# Mutating a nanobody against cobalt-precorrin 5A hydrolase

The target is cobalt-precorrin 5A hydrolase from Phyllobacteriaceae, possibly a single domain of it: MIVAGIGSRKGVSREQVLGAINTALGVHDLDIARLDALATGKLKQHEDAIFQAGRQLRRAIIIVGDAELAEAGKRARTHSELSLEATGAPSLSEAAALAAAGPGSRLLGPRIVREAVTCAIAISGDKA

The starting binder is a 123-residue nanobody: QVQLVESGGGLAKPGGSLRLSCVATGTIFSIYDVGWYRQAPGKDRELVAEITRRGKIIYADSVKGRFTISRDDAKNAVYLQMSDLKSEDTAVYYCNIMPYPGSGGRGVFKPYWGQGTRVTVSS

Folding the sequences together gives this model.
């Protein structure tokens, strides 16, 4: 399972979210077809652009709870004081991707930042 | 189980009109964003028109002034009135709903799609 975790400022556009996702996939040489879901935290559950992006990409949106974000955030590669204060995790995008991809998941790299949107890619652990 | 069934597609001449309908079962439209997307051969699926759950209507620039989206919550239906059809409007048209978290927040929220209805505008 490959998950794109999304963080953003308020009021970003669908195009900004899509642009960040495409940039993150490009950094890891991944086709959009490999992406299974988008993820974000409860803080962003009302950010229409994230849902509009998922709708256009035909991907589900996984909303991750604060406790899951904090736990997954221990494995984040990026530390943001704003994210840590707002969510209890040092990177919302990295923590959301890791949490949504499940236990044993890993980041493919640190988040990217593009036009007020952050995106990180996580892959689930191998499990039979 | 949510199901969406589109109808009203078919063959039209340039300048003609068609009316698409989408009826949902297994849910209530009034709590979702609803809309129409289209996919032409060899292209990505694109937005045509939507009505958000807050009542805002959005059109793609390519159809603005020619297409009208409406909804009838009593019939659990959404419609697309297409006028002044052009060959560029040839595509499969898909009805879509997108759930919204409401007050709960936690979960998995996936879009639901119909099977599509084909519109062909022949010159």
């Amino acid at each position: 399972m490959i998950v794109a975790g999304i963080g953003s400022r308020k009021g970003v556009s669908r195009e900004q979210v899509l642009g960040a996702i495409n940039t993150a996939l490009g950094v890891h040489d991944l086709d959009i077809a490999r992406l299974d879901a988008l993820a974000t935290g409860k803080l962003k559950q009302h950010e229409d652009a994230i849902f509009q992006a998922g709708r256009q990409l035909r991907r589900a949106i996984i909303i991750v709870g604060d406790a899951e974000l904090a736990e997954a955030g221990k494995r984040a590669r990026t530390h943001s004081e704003l994210s840590l204060e707002a969510t209890g995790a040092p990177s919302l995008s990295e923590a959301a991707a890791l949490a949504a991809a499940g236990p044993g998941s890993r980041l493919l790299g640190p988040r990217i930042v593009r036009e007020a949107v952050t995106c990180a890619i996580a892959i689930s652990g191998d499990k039979a | 189980q949510v199901q969406l069934v589109e109808s009203g597609g078919g063959l039209a001449k340039p300048g003609g009109s068609l009316r698409l309908s989408c009826v949902a079962t297994g849910t209530i439209f009034s709590i979702y964003d609803v809309g129409w997307y289209r996919q032409a051969p060899g292209k990505d699926r694109e937005l045509v028109a939507e009505i958000t759950r807050r009542g805002k209507i959005i059109y793609a620039d390519s159809v603005k002034g020619r297409f009208t989206i409406s909804r009838d919550d009593a019939k659990n239906a959404v419609y697309l009135q297409m006028s002044d059809l052009k060959s560029e409007d040839t595509a499969v048209y898909y009805c879509n709903i997108m759930p919204y978290p409401g007050s709960g927040g936690r979960g998995v929220f996936k879009p639901y799609w119909g099977q599509g209805t084909r519109v062909t505008v022949s010159s």

The site centers on a target helix carrying Asp48, Phe51 and Arg55. A loop with Gln45 and His46 precedes it, and another with Arg58 leads into a strand running from Ile61 to Ile63. Numbering is sequential along each chain, with no antibody scheme applied. All structures and binding effects here are computed rather than measured, and they may be mistaken.

## Y100R

With Y100R in place, the target is predicted to be engaged far better than by the starting nanobody. Tyr100, in CDR3, only grazes target Asp48. Arginine forms a salt bridge with that aspartate, hydrogen-bonds to the backbone of target Gln45 and packs against target Phe51. A long side chain with a positive tip seems well matched to an acid beside an aromatic ring. This variant becomes the working design.

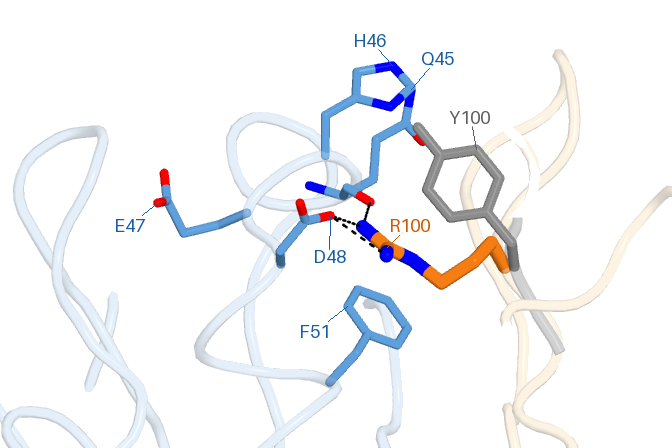
Y100R near target Gln45, Asp48 and Phe51, with the old side chain gray, the new one orange and target residues blue. Here and below, any dashes link polar atoms that lie close in one sampled model; some don't hold up in repeat predictions, and the text doesn't count them.

## M98Y and G107K

For predicted binding, M98Y with G107K is very harmful. In the working design, Met98 lies against target Phe51, Arg55 and Ile61, while Gly107 makes a backbone hydrogen bond with target Ile63. The variant cannot be placed reliably on the target. A rigid ring may fit poorly where flexible methionine sat, but either CDR3 mutation could be responsible. Neither is kept.

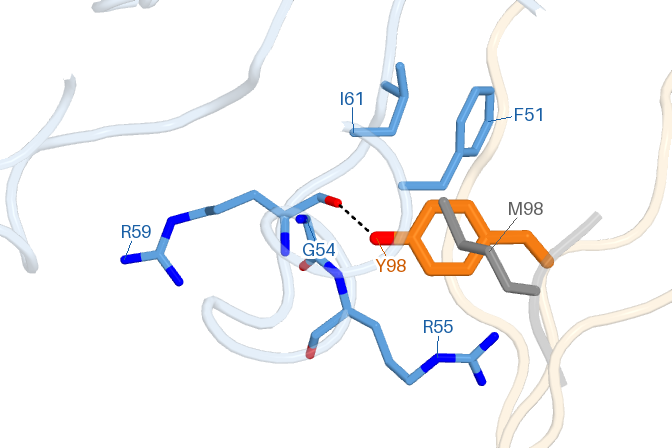
M98Y beside target Phe51, Gly54, Arg55 and Ile61.

## R106Q and G107L

Relative to the working design, R106Q with G107L is likely detrimental to modelled binding. Neutral glutamine gives up the salt bridge from Arg106 to target Glu68 and finds no lasting replacement. Leu107 retains the backbone bond to target Ile63, so that bond does not require glycine. The lost charge pair is a plausible cause, though it is not tested alone. Both mutations are dropped.

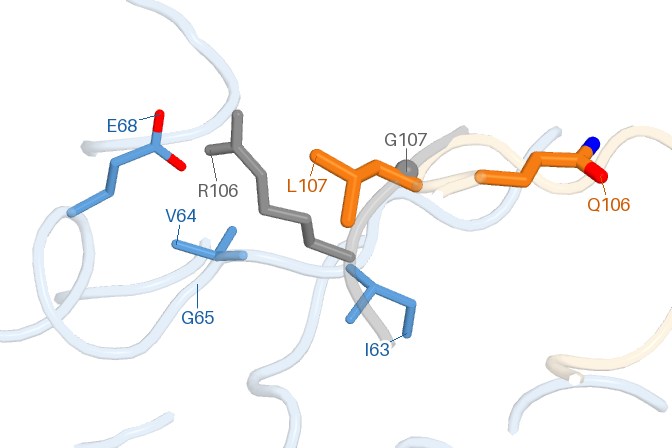
R106Q and G107L near target Ile63, Gly65 and Glu68.

## R54D and N96D

Together, R54D and N96D are predicted to strengthen binding. In CDR3, Asn96 hydrogen-bonds to target Arg55 and packs against it. Aspartate keeps the packing and trades the hydrogen bond for a salt bridge to target Arg58, a sensible match for this basic patch.

In CDR2, Arg54 only brushes target His46 in the working design, and Asp54 has no consistent partner. Nearby, binder Lys56 gains a salt bridge to target Asp48. This variant cannot divide the credit between the mutations, and both enter the working design.

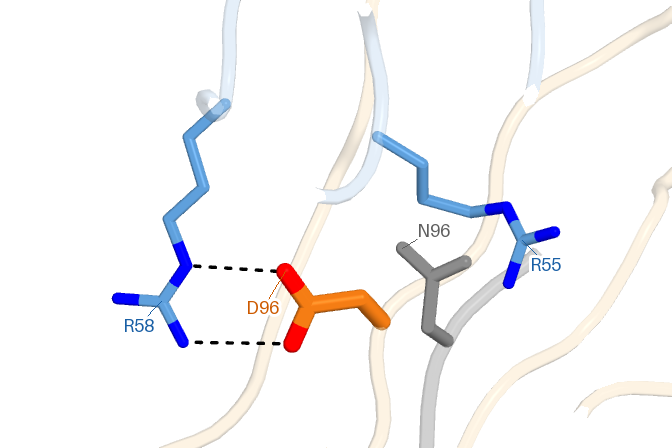
N96D beside target Arg55 and Arg58.

## F109R

Once F109R is introduced, the nanobody is expected to be a much weaker binder. Phe109, in CDR3, packs on target Phe51 and Ile63, and its backbone hydrogen-bonds to target Ile61. Arginine retains all of these, although binder Val108 loses touch with target Ile62. The contacts alone hardly explain so large a drop, but placing a charge against hydrophobic side chains is probably costly. Phe109 stays.

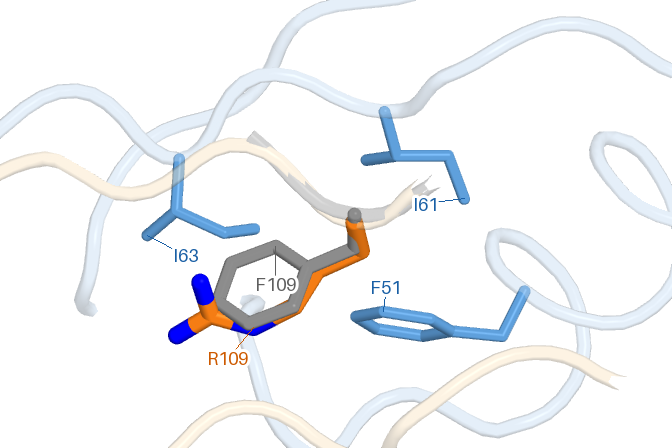
F109R among target Phe51, Ile61 and Ile63.

## I97P

I97P probably impairs binding severely, going by the prediction. Ile97 makes only marginal contact with target Arg55, yet the proline variant has no dependable binding pose. Proline removes a backbone NH and restricts the chain, so it may distort the base of CDR3 between the contacting residues Asp96 and Met98. Ile97 is retained.

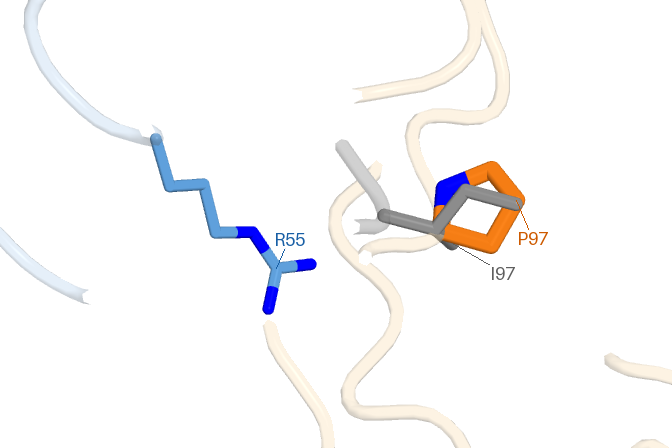
I97P near target Arg55.

## I58L and D96S

With I58L and D96S in place, the modelled nanobody engages the target less well than the working design does. At CDR2 position 58, leucine only skims target Gln52, as isoleucine did. Ser96 still packs on target Arg55 but cannot form the salt bridge to target Arg58. New contacts to Arg55 from binder Asp33, Pro111 and Trp113 apparently fail to compensate. The missing charge is the likelier cause, though the mutations are not separated. Neither carries forward.

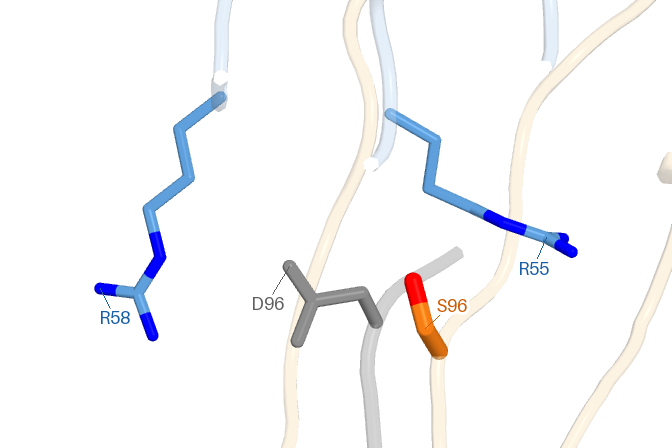
D96S beside target Arg55 and Arg58.

## F109K

For computed binding, F109K is highly damaging. Lysine preserves the backbone bond to target Ile61 but loses the phenylalanine's packing on target Phe51 and Ile63. Both positive replacements fare badly here, which suggests that the backbone bond is not enough and this spot needs a nonpolar side chain. The working design keeps Phe109.

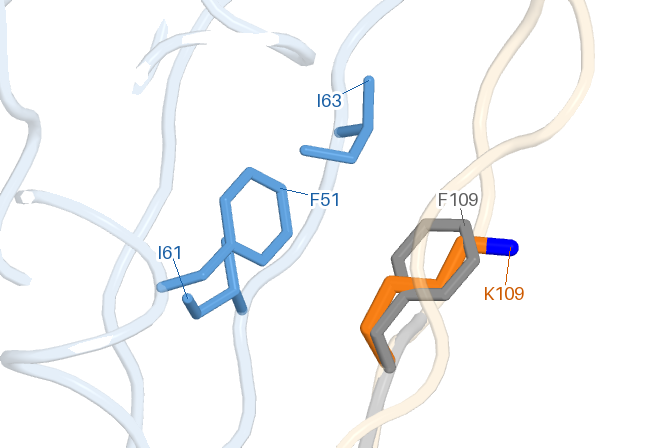
F109K among target Phe51, Ile61 and Ile63.

## M98E and P111V

M98E with P111V is predicted to be strongly detrimental relative to the working design. Met98 rests on target Phe51, Gly54, Arg55 and Ile61, and Pro111 rests on target Arg58 and Arg59. No credible pose emerges for the variant. Glutamate could put a charge into a largely nonpolar spot, and valine could loosen the end of CDR3, but their effects cannot be told apart. Both are discarded.

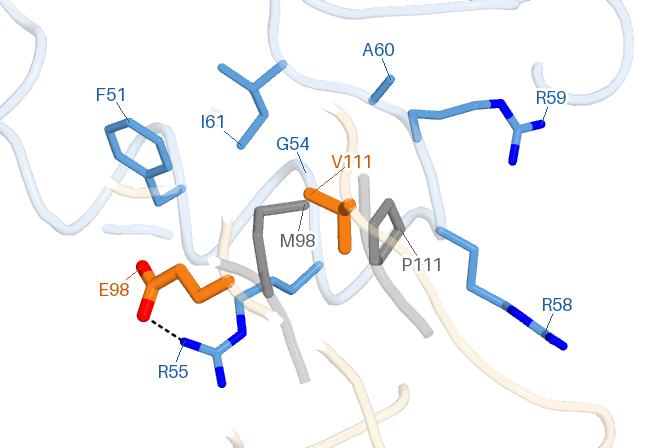
M98E and P111V near target Phe51, Arg55, Arg58, Arg59 and Ile61.

## I58N

I58N strengthens predicted binding. Asparagine, like isoleucine, makes only glancing contact with target Gln52. The visible change is at binder Glu50, which gains a salt bridge to target Arg14 and loses its packing on target Arg55. A polar neighbor may suit this charged region better, but that explanation is indirect and tentative. Asn58 joins the working design.

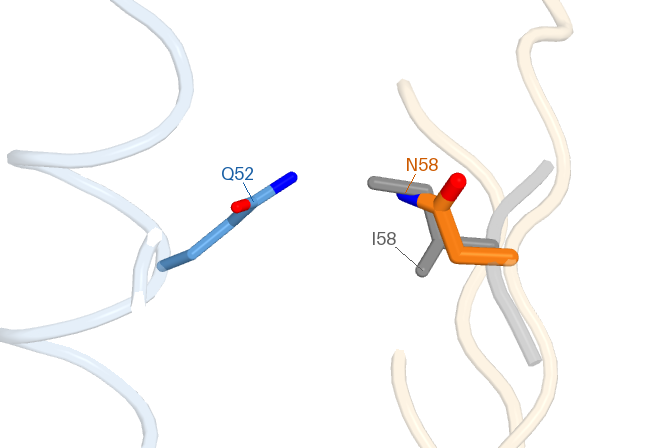
I58N near target Gln52.

## G102L

Once G102L is introduced, the nanobody is modelled as neither appreciably tighter nor weaker. Gly102, in CDR3, is just within reach of target Gln45, and leucine makes no persistent contact. The added hydrophobic bulk seems to have nothing to pack against, so glycine stays.

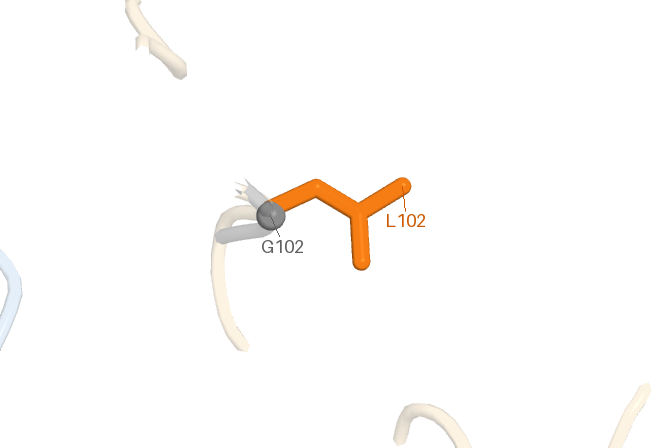
G102L, with no target residue close enough to be drawn.

## R100W

R100W is expected to impair binding. Tryptophan packs on target His46 but gives up arginine's salt bridge to target Asp48, hydrogen bond to target Gln45 and packing on target Phe51. Tyrosine and tryptophan both trail arginine, suggesting that charge and reach matter more here than aromatic surface. Arg100 remains.

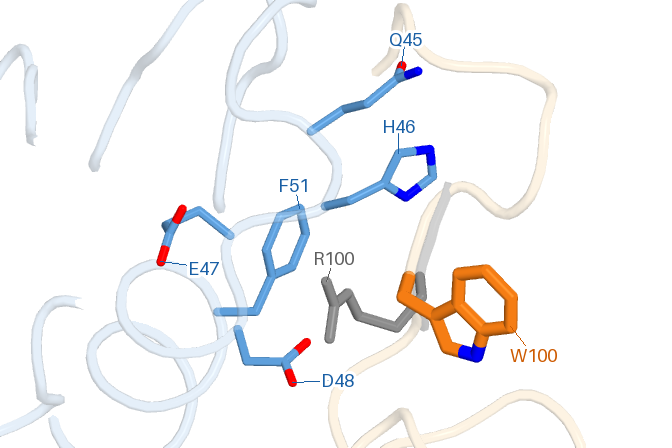
R100W near target Gln45, His46, Asp48 and Phe51.

## D96N and R100P

With D96N and R100P in place, predicted engagement is far worse than for the working design, and no trustworthy pose is found. The mutations remove the charges that paired with target Arg58 and Asp48, respectively, and proline may also reshape CDR3. Their separate contributions are unresolved here, and neither is adopted.

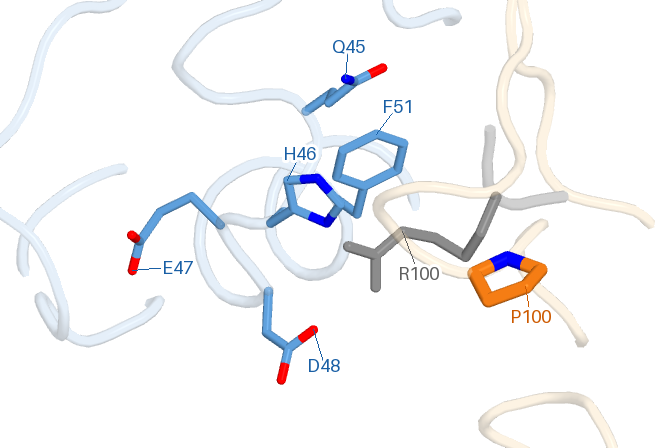
R100P near target Gln45, Asp48 and Phe51.

## D33F

For predicted binding, D33F is essentially inconsequential. Asp33, in CDR1, sits at the fringe of target Phe51 and Arg55. Phenylalanine packs on both and on target Asp48, while binder Tyr32 and Arg53 gain hydrogen bonds to the target backbone. However, the salt bridges from binder Glu50 to target Arg14 and from binder Asp96 to target Arg58 disappear. Gains and losses seem to cancel, and Asp33 stays.

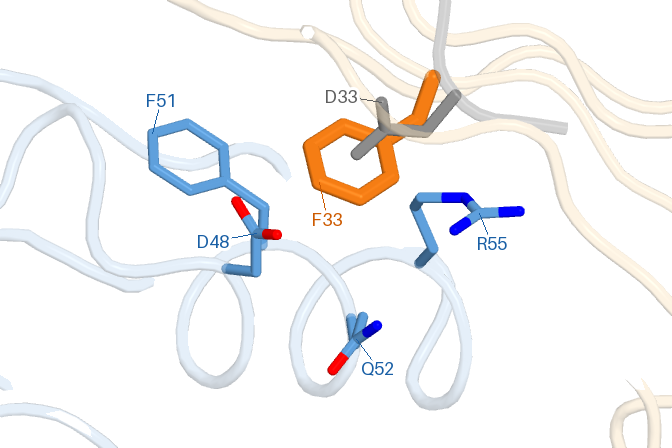
D33F beside target Asp48, Phe51 and Arg55.

## D96N

Relative to the working design, D96N alone is likely very detrimental to computed binding. Asparagine hydrogen-bonds to target Arg55 but loses the packing there and the salt bridge to target Arg58. Framework residues Tyr37 and Arg45 of the binder also lose contact with target Gln56, and Arg45 comes away from target Arg58. Since asparagine and aspartate are nearly the same size, this isolated reversal points to the negative charge as what matters. Asp96 is kept.

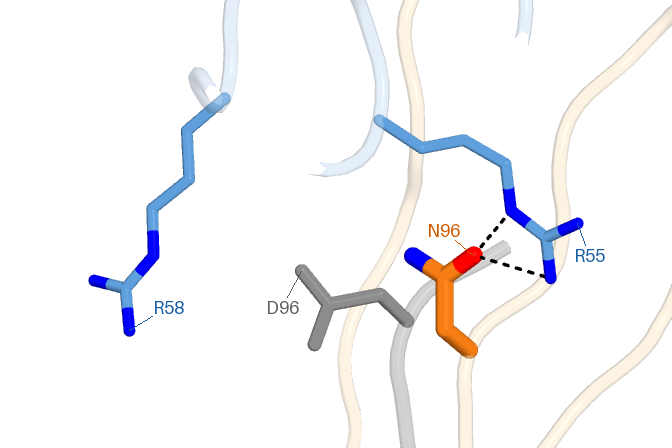
D96N beside target Arg55 and Arg58.

## The resulting design

The best design overall carries R54D, I58N, N96D and Y100R. It is predicted to bind far better than the starting nanobody, with a confidently modelled interface.

Its sequence is: QVQLVESGGGLAKPGGSLRLSCVATGTIFSIYDVGWYRQAPGKDRELVAEITRDGKINYADSVKGRFTISRDDAKNAVYLQMSDLKSEDTAVYYCDIMPRPGSGGRGVFKPYWGQGTRVTVSS

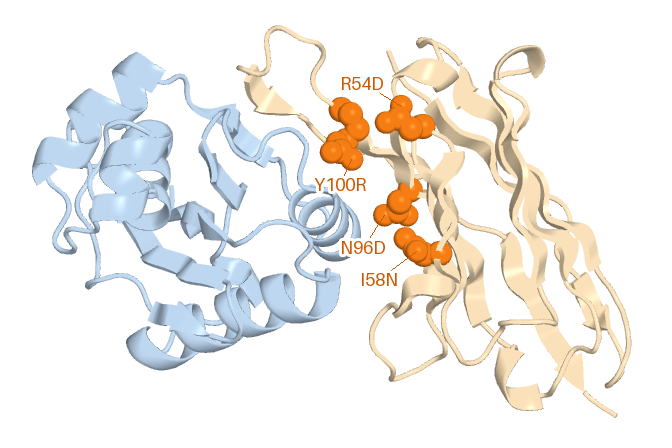
The whole final complex, with the target pale blue, the binder pale orange and side chains that differ from the start shown as orange spheres.

## What this target wants from a binder

The predictions favor a hydrophobic center flanked by complementary charges. Binder Phe109 covers target Phe51 and Ile63, with Met98 packing alongside, while the backbones of Gly107 and Phe109 pair with the target strand. On either side, the single mutations support arginine at binder position 100, facing target Asp48, and aspartate at 96, facing target Arg55 and Arg58.

Asparagine is favored over isoleucine at binder position 58, for less certain reasons. Met98, Pro111 and Arg106, which pairs with target Glu68, look worth keeping, though each was changed only alongside another mutation.

The predictions argue against a positive charge at binder position 109, an aromatic at 100, a neutral residue at 96 and proline at 97. Extra hydrophobic bulk at 33 or 102 brings no net predicted gain.